Mutating a nanobody against a DUF2623 protein

The target is a DUF2623 domain-containing protein from Enterobacterales.

Target sequence: MKNHFGDGILAGLQASTPQSMSDIRHYCDDYRRGYVCGYAHQRASLRGRQQAAFEAGQLCRRYGLMRDIVAEFFTDVSNPSLVAWFYAGYNQSP

Starting nanobody, numbered sequentially: QVQLQESGGGLVQAGGSLRLSCAASGRTFSIKTMGWFRQAPGKEREFVAAILLAFGVTYDADSVKGRFAISRDNAKNTVYLQMNSLKPEDTAVYYCAALDEYTPRFDPSDVDYWGQGTQVTVSS

Structure prediction before any mutation:
Amino acid sequence: MKNHFGDGILAGLQASTPQSMSDIRHYCDDYRRGYVCGYAHQRASLRGRQQAAFEAGQLCRRYGLMRDIVAEFFTDVSNPSLVAWFYAGYNQSP
Amino acid sequence: QVQLQESGGGLVQAGGSLRLSCAASGRTFSIKTMGWFRQAPGKEREFVAAILLAFGVTYDADSVKGRFAISRDNAKNTVYLQMNSLKPEDTAVYYCAALDEYTPRFDPSDVDYWGQGTQVTVSS
Repeated sequence: MKNHFGDGILAGLQASTPQSMSDIRHYCDDYRRGYVCGYAHQRASLRGRQQAAFEAGQLCRRYGLMRDIVAEFFTDVSNPSLVAWFYAGYNQSP
Repeated sequence: QVQLQESGGGLVQAGGSLRLSCAASGRTFSIKTMGWFRQAPGKEREFVAAILLAFGVTYDADSVKGRFAISRDNAKNTVYLQMNSLKPEDTAVYYCAALDEYTPRFDPSDVDYWGQGTQVTVSS
């Protein structure tokens, strides 16, 4: 069954580098949010949760996603620094 | 060296609710994904829901979306399956599953650790 959020998660988990805007622009926001989440989870395996949250913030901005909706995935009462890392990534240009 | 123990199953009327629990013990630091499968008599095990543990992202099968919600207790390596608006077709043995990898959706052959199962029976 087609689930755009779940399809995004699978794609993000498998990505060695983030999809370009020319590719991701063809997908809805649910897919893009899933993609950011999946990418963050696999990056957490490689670089730890703080770095993964930071990179998710960068992708959230790059993909034009609503910051506060995506930030909810990084809001963890047991580790409140995670969402701070997310916002730091979002605020860092290009 | 990971043990999964389900609880919370039982008999419930259609339209009712149940909450299943799955407690993980042993060497749980490697677990990245937890989830639920179910198996009705004469059927194959069917994926129900998963939670990816690094950030708590969840994924539900279409057949239960909007009715079931997977969640977790970070302090105890316990996941829950809240089952609402139950239908007779939800009658099955529900199995807790755990994986050493992140994935929102997986086959039974991908599961690293299984629980023993808990029976849920929904009467009409």

All structures and binding changes here come from computer prediction rather than experiment.

The first step made Y102→K and R105→S in CDR3, and predicted affinity increased. Y102 had rested against target L13 and H41, while lysine only grazed L13 and Q42. Serine gave up a salt bridge to target D7. However, the neighboring binder residues T103, P104 and F106 gained packing on target Q14, L13 and L10, respectively. CDR3 may have settled better even as CDR2 lost some contact with H41. This became the parent sequence.

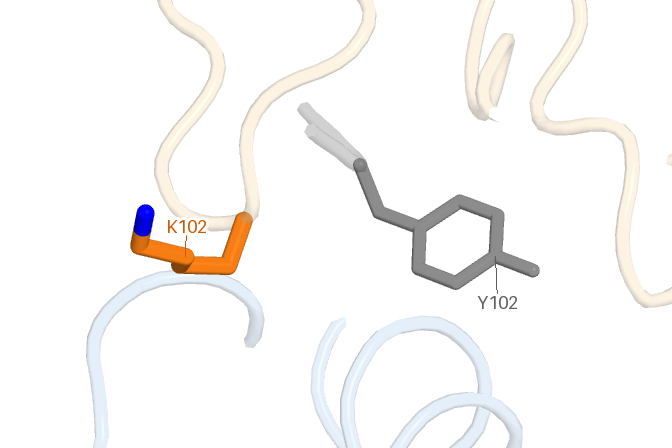
Y102→K, with the old binder laid onto the new pose and no target residue near enough to draw; close-ups show old side chains in gray, new ones in orange and the target in blue. Dashes in these pictures mark polar contacts in a single prediction; the text goes by what most predictions agree on, which may be fewer bonds.

Next came K32→T in CDR1 with T58→W and Y59→R in CDR2, and the modelled interaction got much weaker. Y59 had lain against target G6 and I9, while the other two made only glancing contact. Added bulk or charge may have fitted poorly, but no reliable complex emerged to show it. The parent sequence stayed.

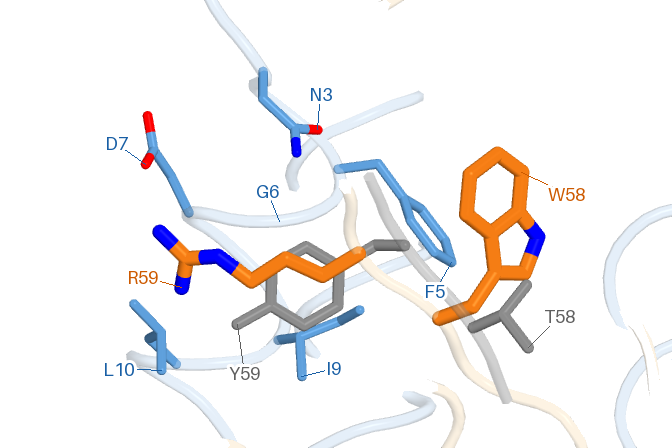
Y59→R and T58→W near target N3, F5, G6, D7, I9 and L10.

Together, D100→P, F106→Y and D110→Y in CDR3 were predicted to boost binding, and were carried forward. Tyrosine 106 kept the packing on target L10 and added a hydrogen bond to N3. Positions 100 and 110 had no steady target contact before or after, so any contribution was probably indirect.

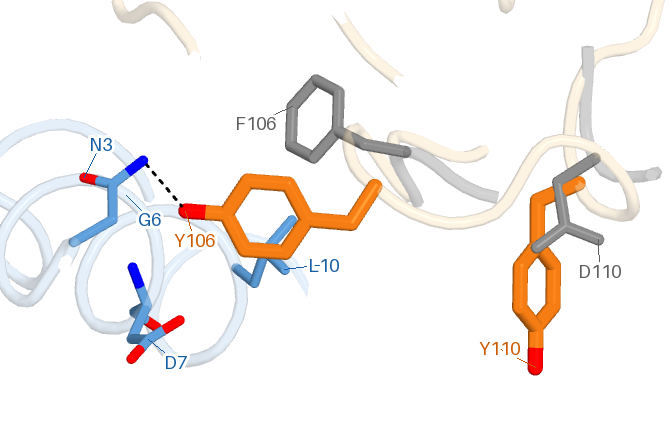
F106→Y and D110→Y, with target N3, G6, D7 and L10.

With A54→Y, Y59→M and S105→T, predicted affinity was about unchanged. Tyrosine 54 spread from target H41 onto A44, S45 and R49 but lost the backbone hydrogen bond to R49. Methionine 59 traded target F5 and G6 for L10 while keeping I9, and threonine 105 only brushed the surface. Gains and losses may have cancelled, and none of these was kept.

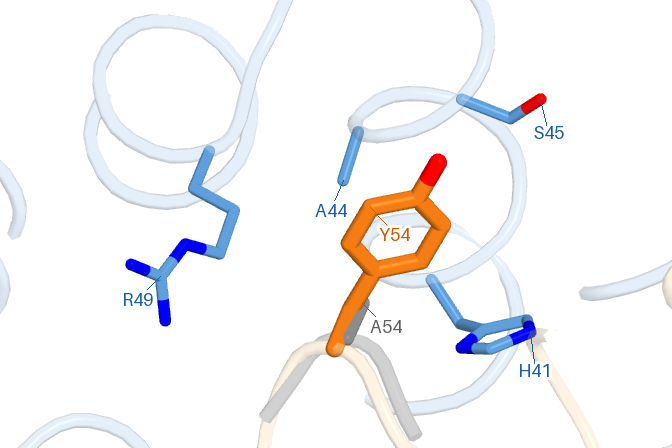
A54→Y beside target H41, A44, S45 and R49.

L52→T and L53→I in CDR2, plus Y106→N, sharply decreased predicted affinity, leaving no trustworthy binding mode. L52 had packed against target I9 and H41, and Y106 against L10, whereas L53 hardly touched the target. Smaller polar residues at 52 and 106 plausibly stripped away useful hydrophobic contact.

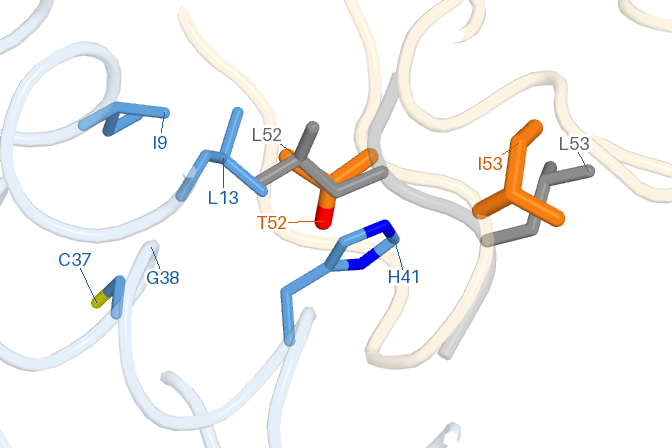
L52→T and L53→I, with target I9, L13, C37, G38 and H41.

The pair F55→L and Y106→R was predicted to diminish binding greatly, and the nanobody could not be placed with confidence. In CDR2, F55 had nestled among target A40, H41, A44, R49, A52, F74 and L82. Leucine offers less surface to that largely hydrophobic pocket, and arginine brings a charge next to L10, so either could be responsible.

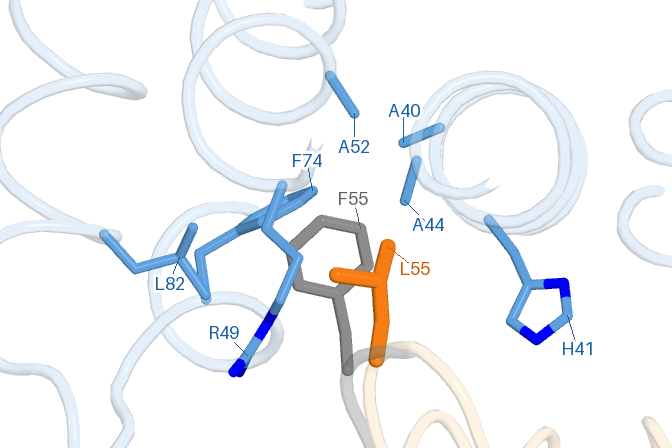
F55→L among target A40, H41, A44, R49, A52, F74 and L82.

The reversion Y106→F made the modelled interaction much stronger and gave the new parent sequence. The ring still packed on target L10 but lost its hydrogen bond to N3. Elsewhere, binder T33 gained a hydrogen bond to target H41, and the T103 backbone gained one to Q14. Dropping the hydroxyl perhaps let the loops seat better. This also suggests that the earlier gain came from P100, Y110 or both, despite the tyrosine at 106.

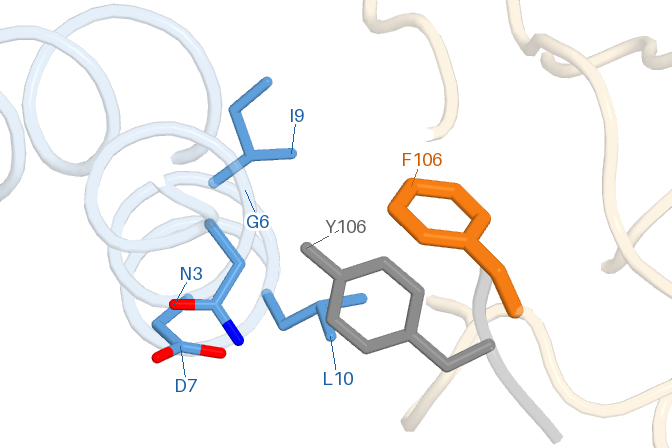
Y106→F near target N3, G6, D7, I9 and L10.

After F55→I, V57→T and F106→H, predicted affinity fell steeply, with no dependable pose. Besides removing the pocket's aromatic ring, this put a hydroxyl where CDR2's V57 had met target F5, C37 and F73, and a more polar ring by L10. Each could have eroded hydrophobic packing.

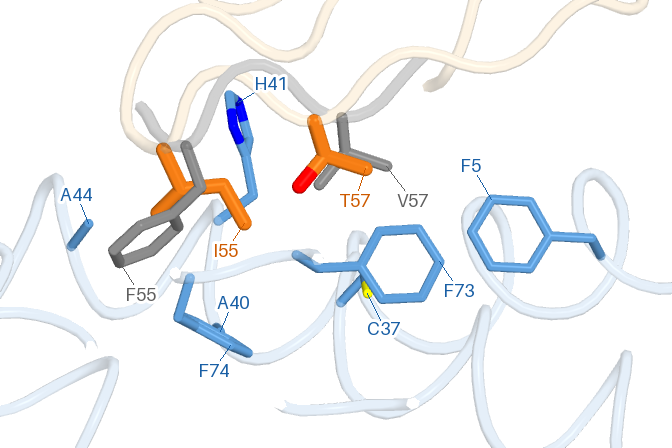
F55→I and V57→T, with target F5, C37, A40, H41, A44, F73 and F74.

L52→I with K102→L left the modelled interaction far weaker and its geometry uncertain. In the parent sequence, K102 lay against target Q42 and hydrogen-bonded to Q14 through its backbone. Leucine may suit those polar neighbors poorly, or isoleucine's branch near the backbone may have spoiled the fit against I9 and H41.

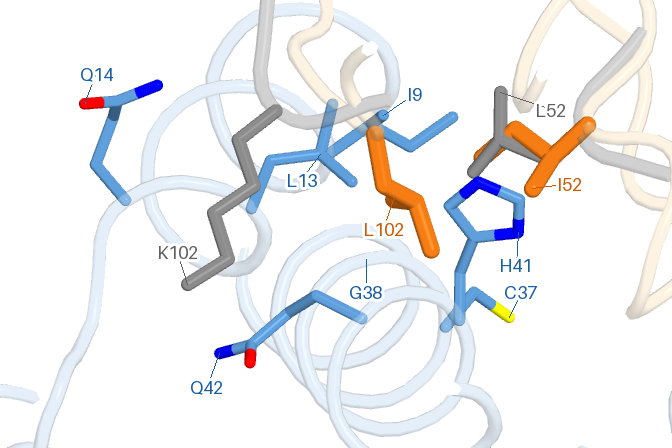
K102→L and L52→I laid onto the earlier pose, near target I9, L13, Q14, H41 and Q42.

On its own, F106→I caused a large decrease in predicted affinity. Isoleucine lost the packing on target L10 and merely grazed M1, and the backbone bond from binder T103 to target Q14 disappeared. Hydrophobicity alone seemed insufficient here; the ring's reach and flat shape probably mattered.

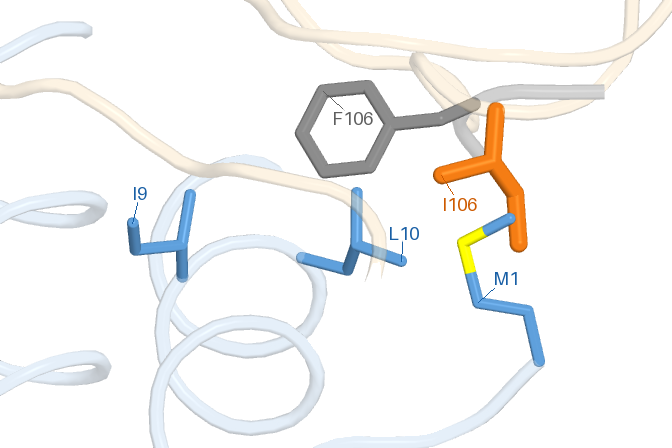
F106→I with target M1, I9 and L10.

A54→P and Y59→F were predicted to diminish binding substantially. Proline kept the contact with target H41 and the backbone bond to R49, and added packing on A44 and R49. Phenylalanine 59 kept target G6 but lost N3, and binder F55 lost H41. Proline may have distorted the CDR2 turn, though the contacts do not clearly explain so large a drop.

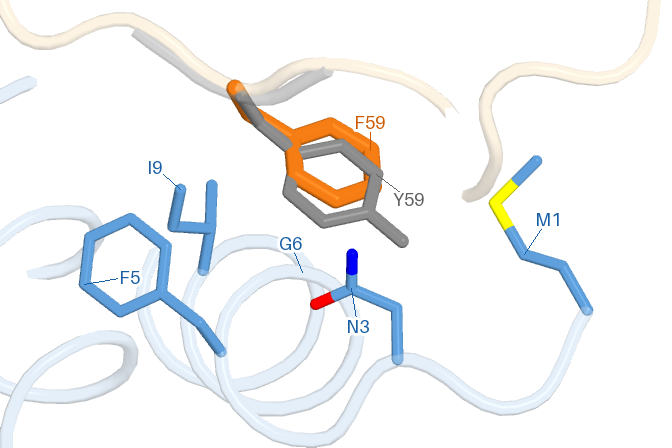
Y59→F near target M1, N3, F5, G6 and I9.

Combining L52→Q, K102→Y and T103→R made the modelled interaction much weaker, and no convincing complex formed. Glutamine put a polar group where leucine had met target I9. The other mutations enlarged the residues whose backbones bonded to target Q14, so the cause could lie in either loop.

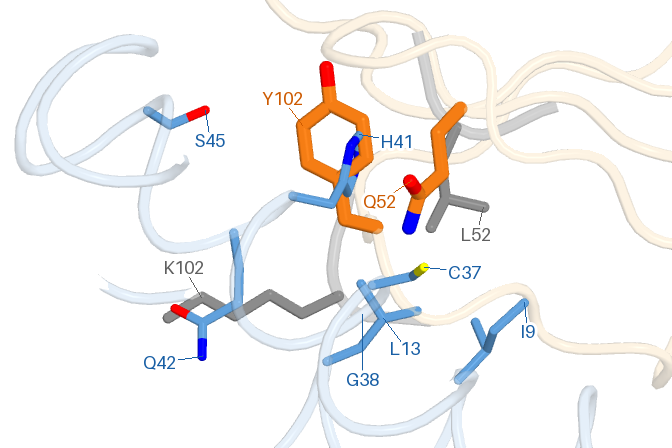
K102→Y and L52→Q laid onto the earlier pose, near target I9, L13, H41, Q42 and S45.

L52→T was then tried alone, and predicted affinity plunged. No reliable pose remained, so this mutation was enough to upset the modelled interface. Threonine is shorter, more polar and branched near the backbone, and probably could not reproduce leucine's fit against target I9 and H41.

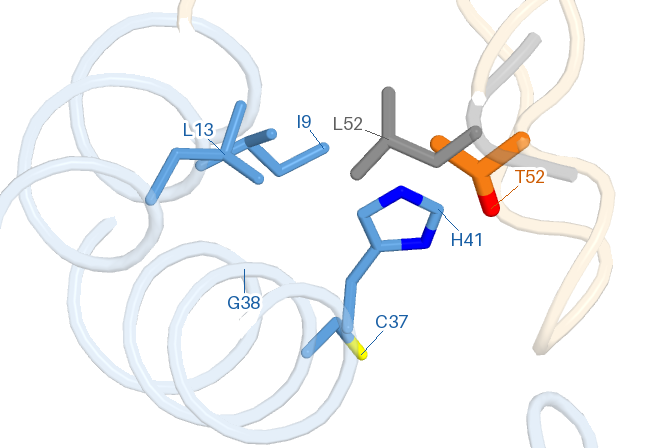
L52→T beside target I9, L13, C37, G38 and H41.

With F55→L and T103→W, predicted affinity decreased greatly. Leucine retained target A40, R49 and F74 but lost H41, A44, A52 and L82, suggesting an underfilled pocket. Tryptophan kept the backbone bond to target Q14 and added packing on L10 and L13. Meanwhile binder L52 lost I9 and K102 lost its bond to Q14, so the extra bulk may also have displaced its neighbors.

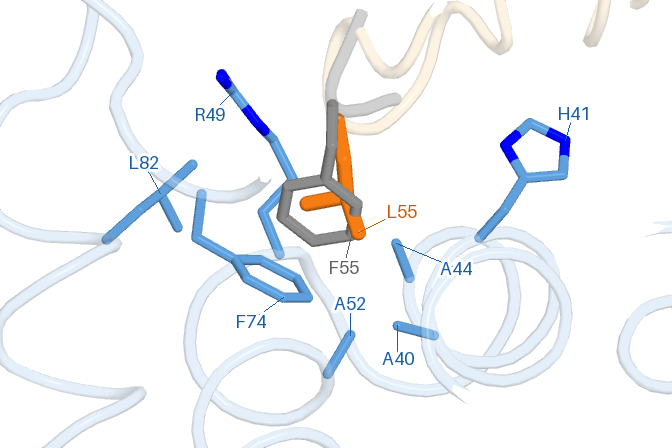
F55→L among target A40, H41, A44, R49, A52, F74 and L82.

The trio T33→I, L52→I and E101→Y was predicted to weaken binding severely, with no credible placement. T33 in CDR1 had hydrogen-bonded to target H41, which isoleucine's side chain cannot do, and E101 in CDR3 to S45. Since position 52 also changed, the cost of disturbing those bonds is unclear.

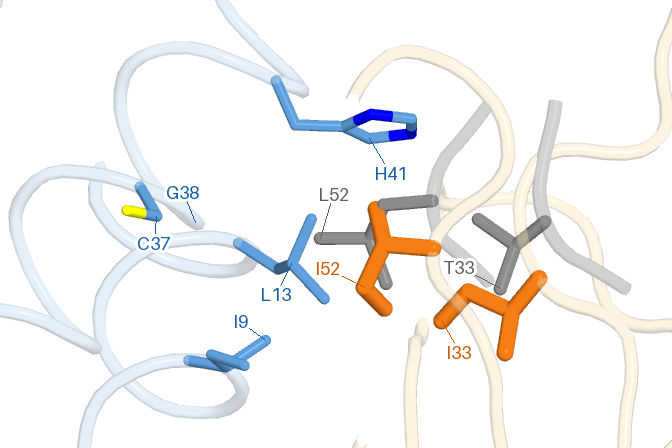
L52→I and T33→I, with target I9, L13, C37, G38 and H41.

Y59→Q and E101→T left the modelled interaction about as strong as before. Glutamine replaced tyrosine's packing on target N3 and G6 with a hydrogen bond to N3 and contact with I9, which binder L52 lost. Threonine swapped the bond to target S45 for packing on Q42. Both positions seemed to allow alternatives, but the parent sequence was retained.

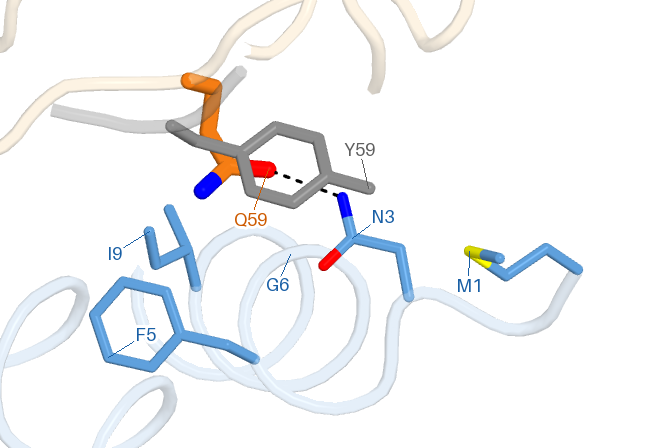
Y59→Q near target M1, N3, F5, G6 and I9.

For L52→I with F106→V, predicted affinity dropped heavily and the pose was unresolved. Valine is even shorter than the isoleucine that had lost target L10, so it may account for the result without any help from the altered branching at 52.

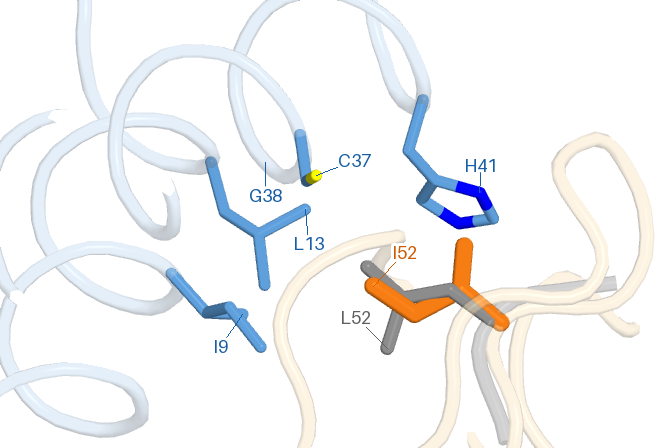
L52→I laid onto the earlier pose, with target I9, L13, C37, G38 and H41.

L53→N, A54→D and T103→L made the modelled interaction far weaker. Position 53 still only skimmed target H41, aspartate 54 added A44, and leucine 103 added L10. The backbone bonds to R49 and Q14 survived, though binder K102 lost target Q42. These contacts explain little, although partly burying aspartate's charge may have been costly.

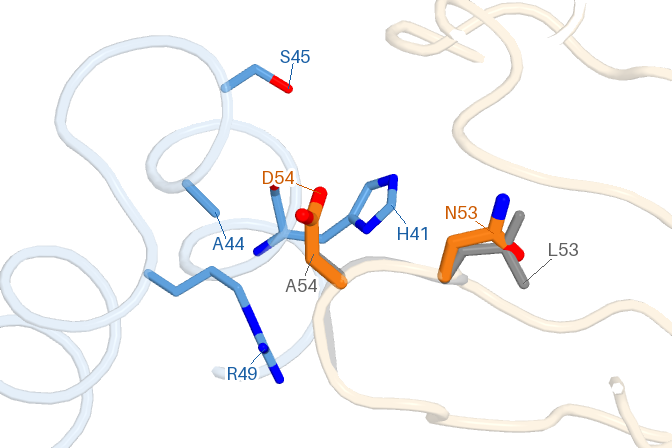
A54→D and L53→N near target H41, A44, S45 and R49.

The best design overall came from the Y106→F step. It carried D100→P, Y102→K, R105→S and D110→Y relative to the start, with much higher predicted affinity and a confidently modelled interface.

Final sequence: QVQLQESGGGLVQAGGSLRLSCAASGRTFSIKTMGWFRQAPGKEREFVAAILLAFGVTYDADSVKGRFAISRDNAKNTVYLQMNSLKPEDTAVYYCAALPEKTPSFDPSYVDYWGQGTQVTVSS

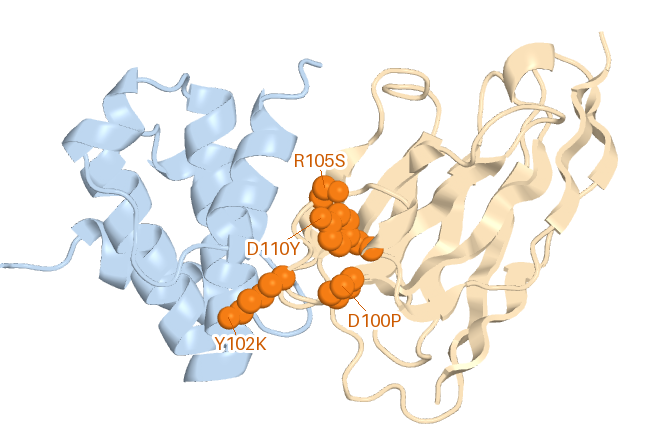
The final complex, with the target in pale blue, the binder in pale orange and the side chains that differ from the start as orange spheres.

On this largely helical target surface, the predictions favor well-fitted hydrophobic side chains. The clearest cases, backed by single mutations, are leucine at binder 52 against target I9 and H41, and phenylalanine at 106 against L10. They also favor keeping F55 in the pocket around target A40 and F74, and V57 against F5, C37 and F73, though these were only changed alongside other positions.

Around that core, the preferred design hydrogen-bonds to target H41 through binder K32 and T33, to R49 through the A54 backbone, and to Q14 through the backbones of K102 and T103. Positions 59 and 101 appear more adaptable, and the starting salt bridge to target D7 was dispensable. The predictions argue against polar or beta-branched replacements at 52, 55 and 106, and against assuming that an extra contact or hydrogen bond means a better binder.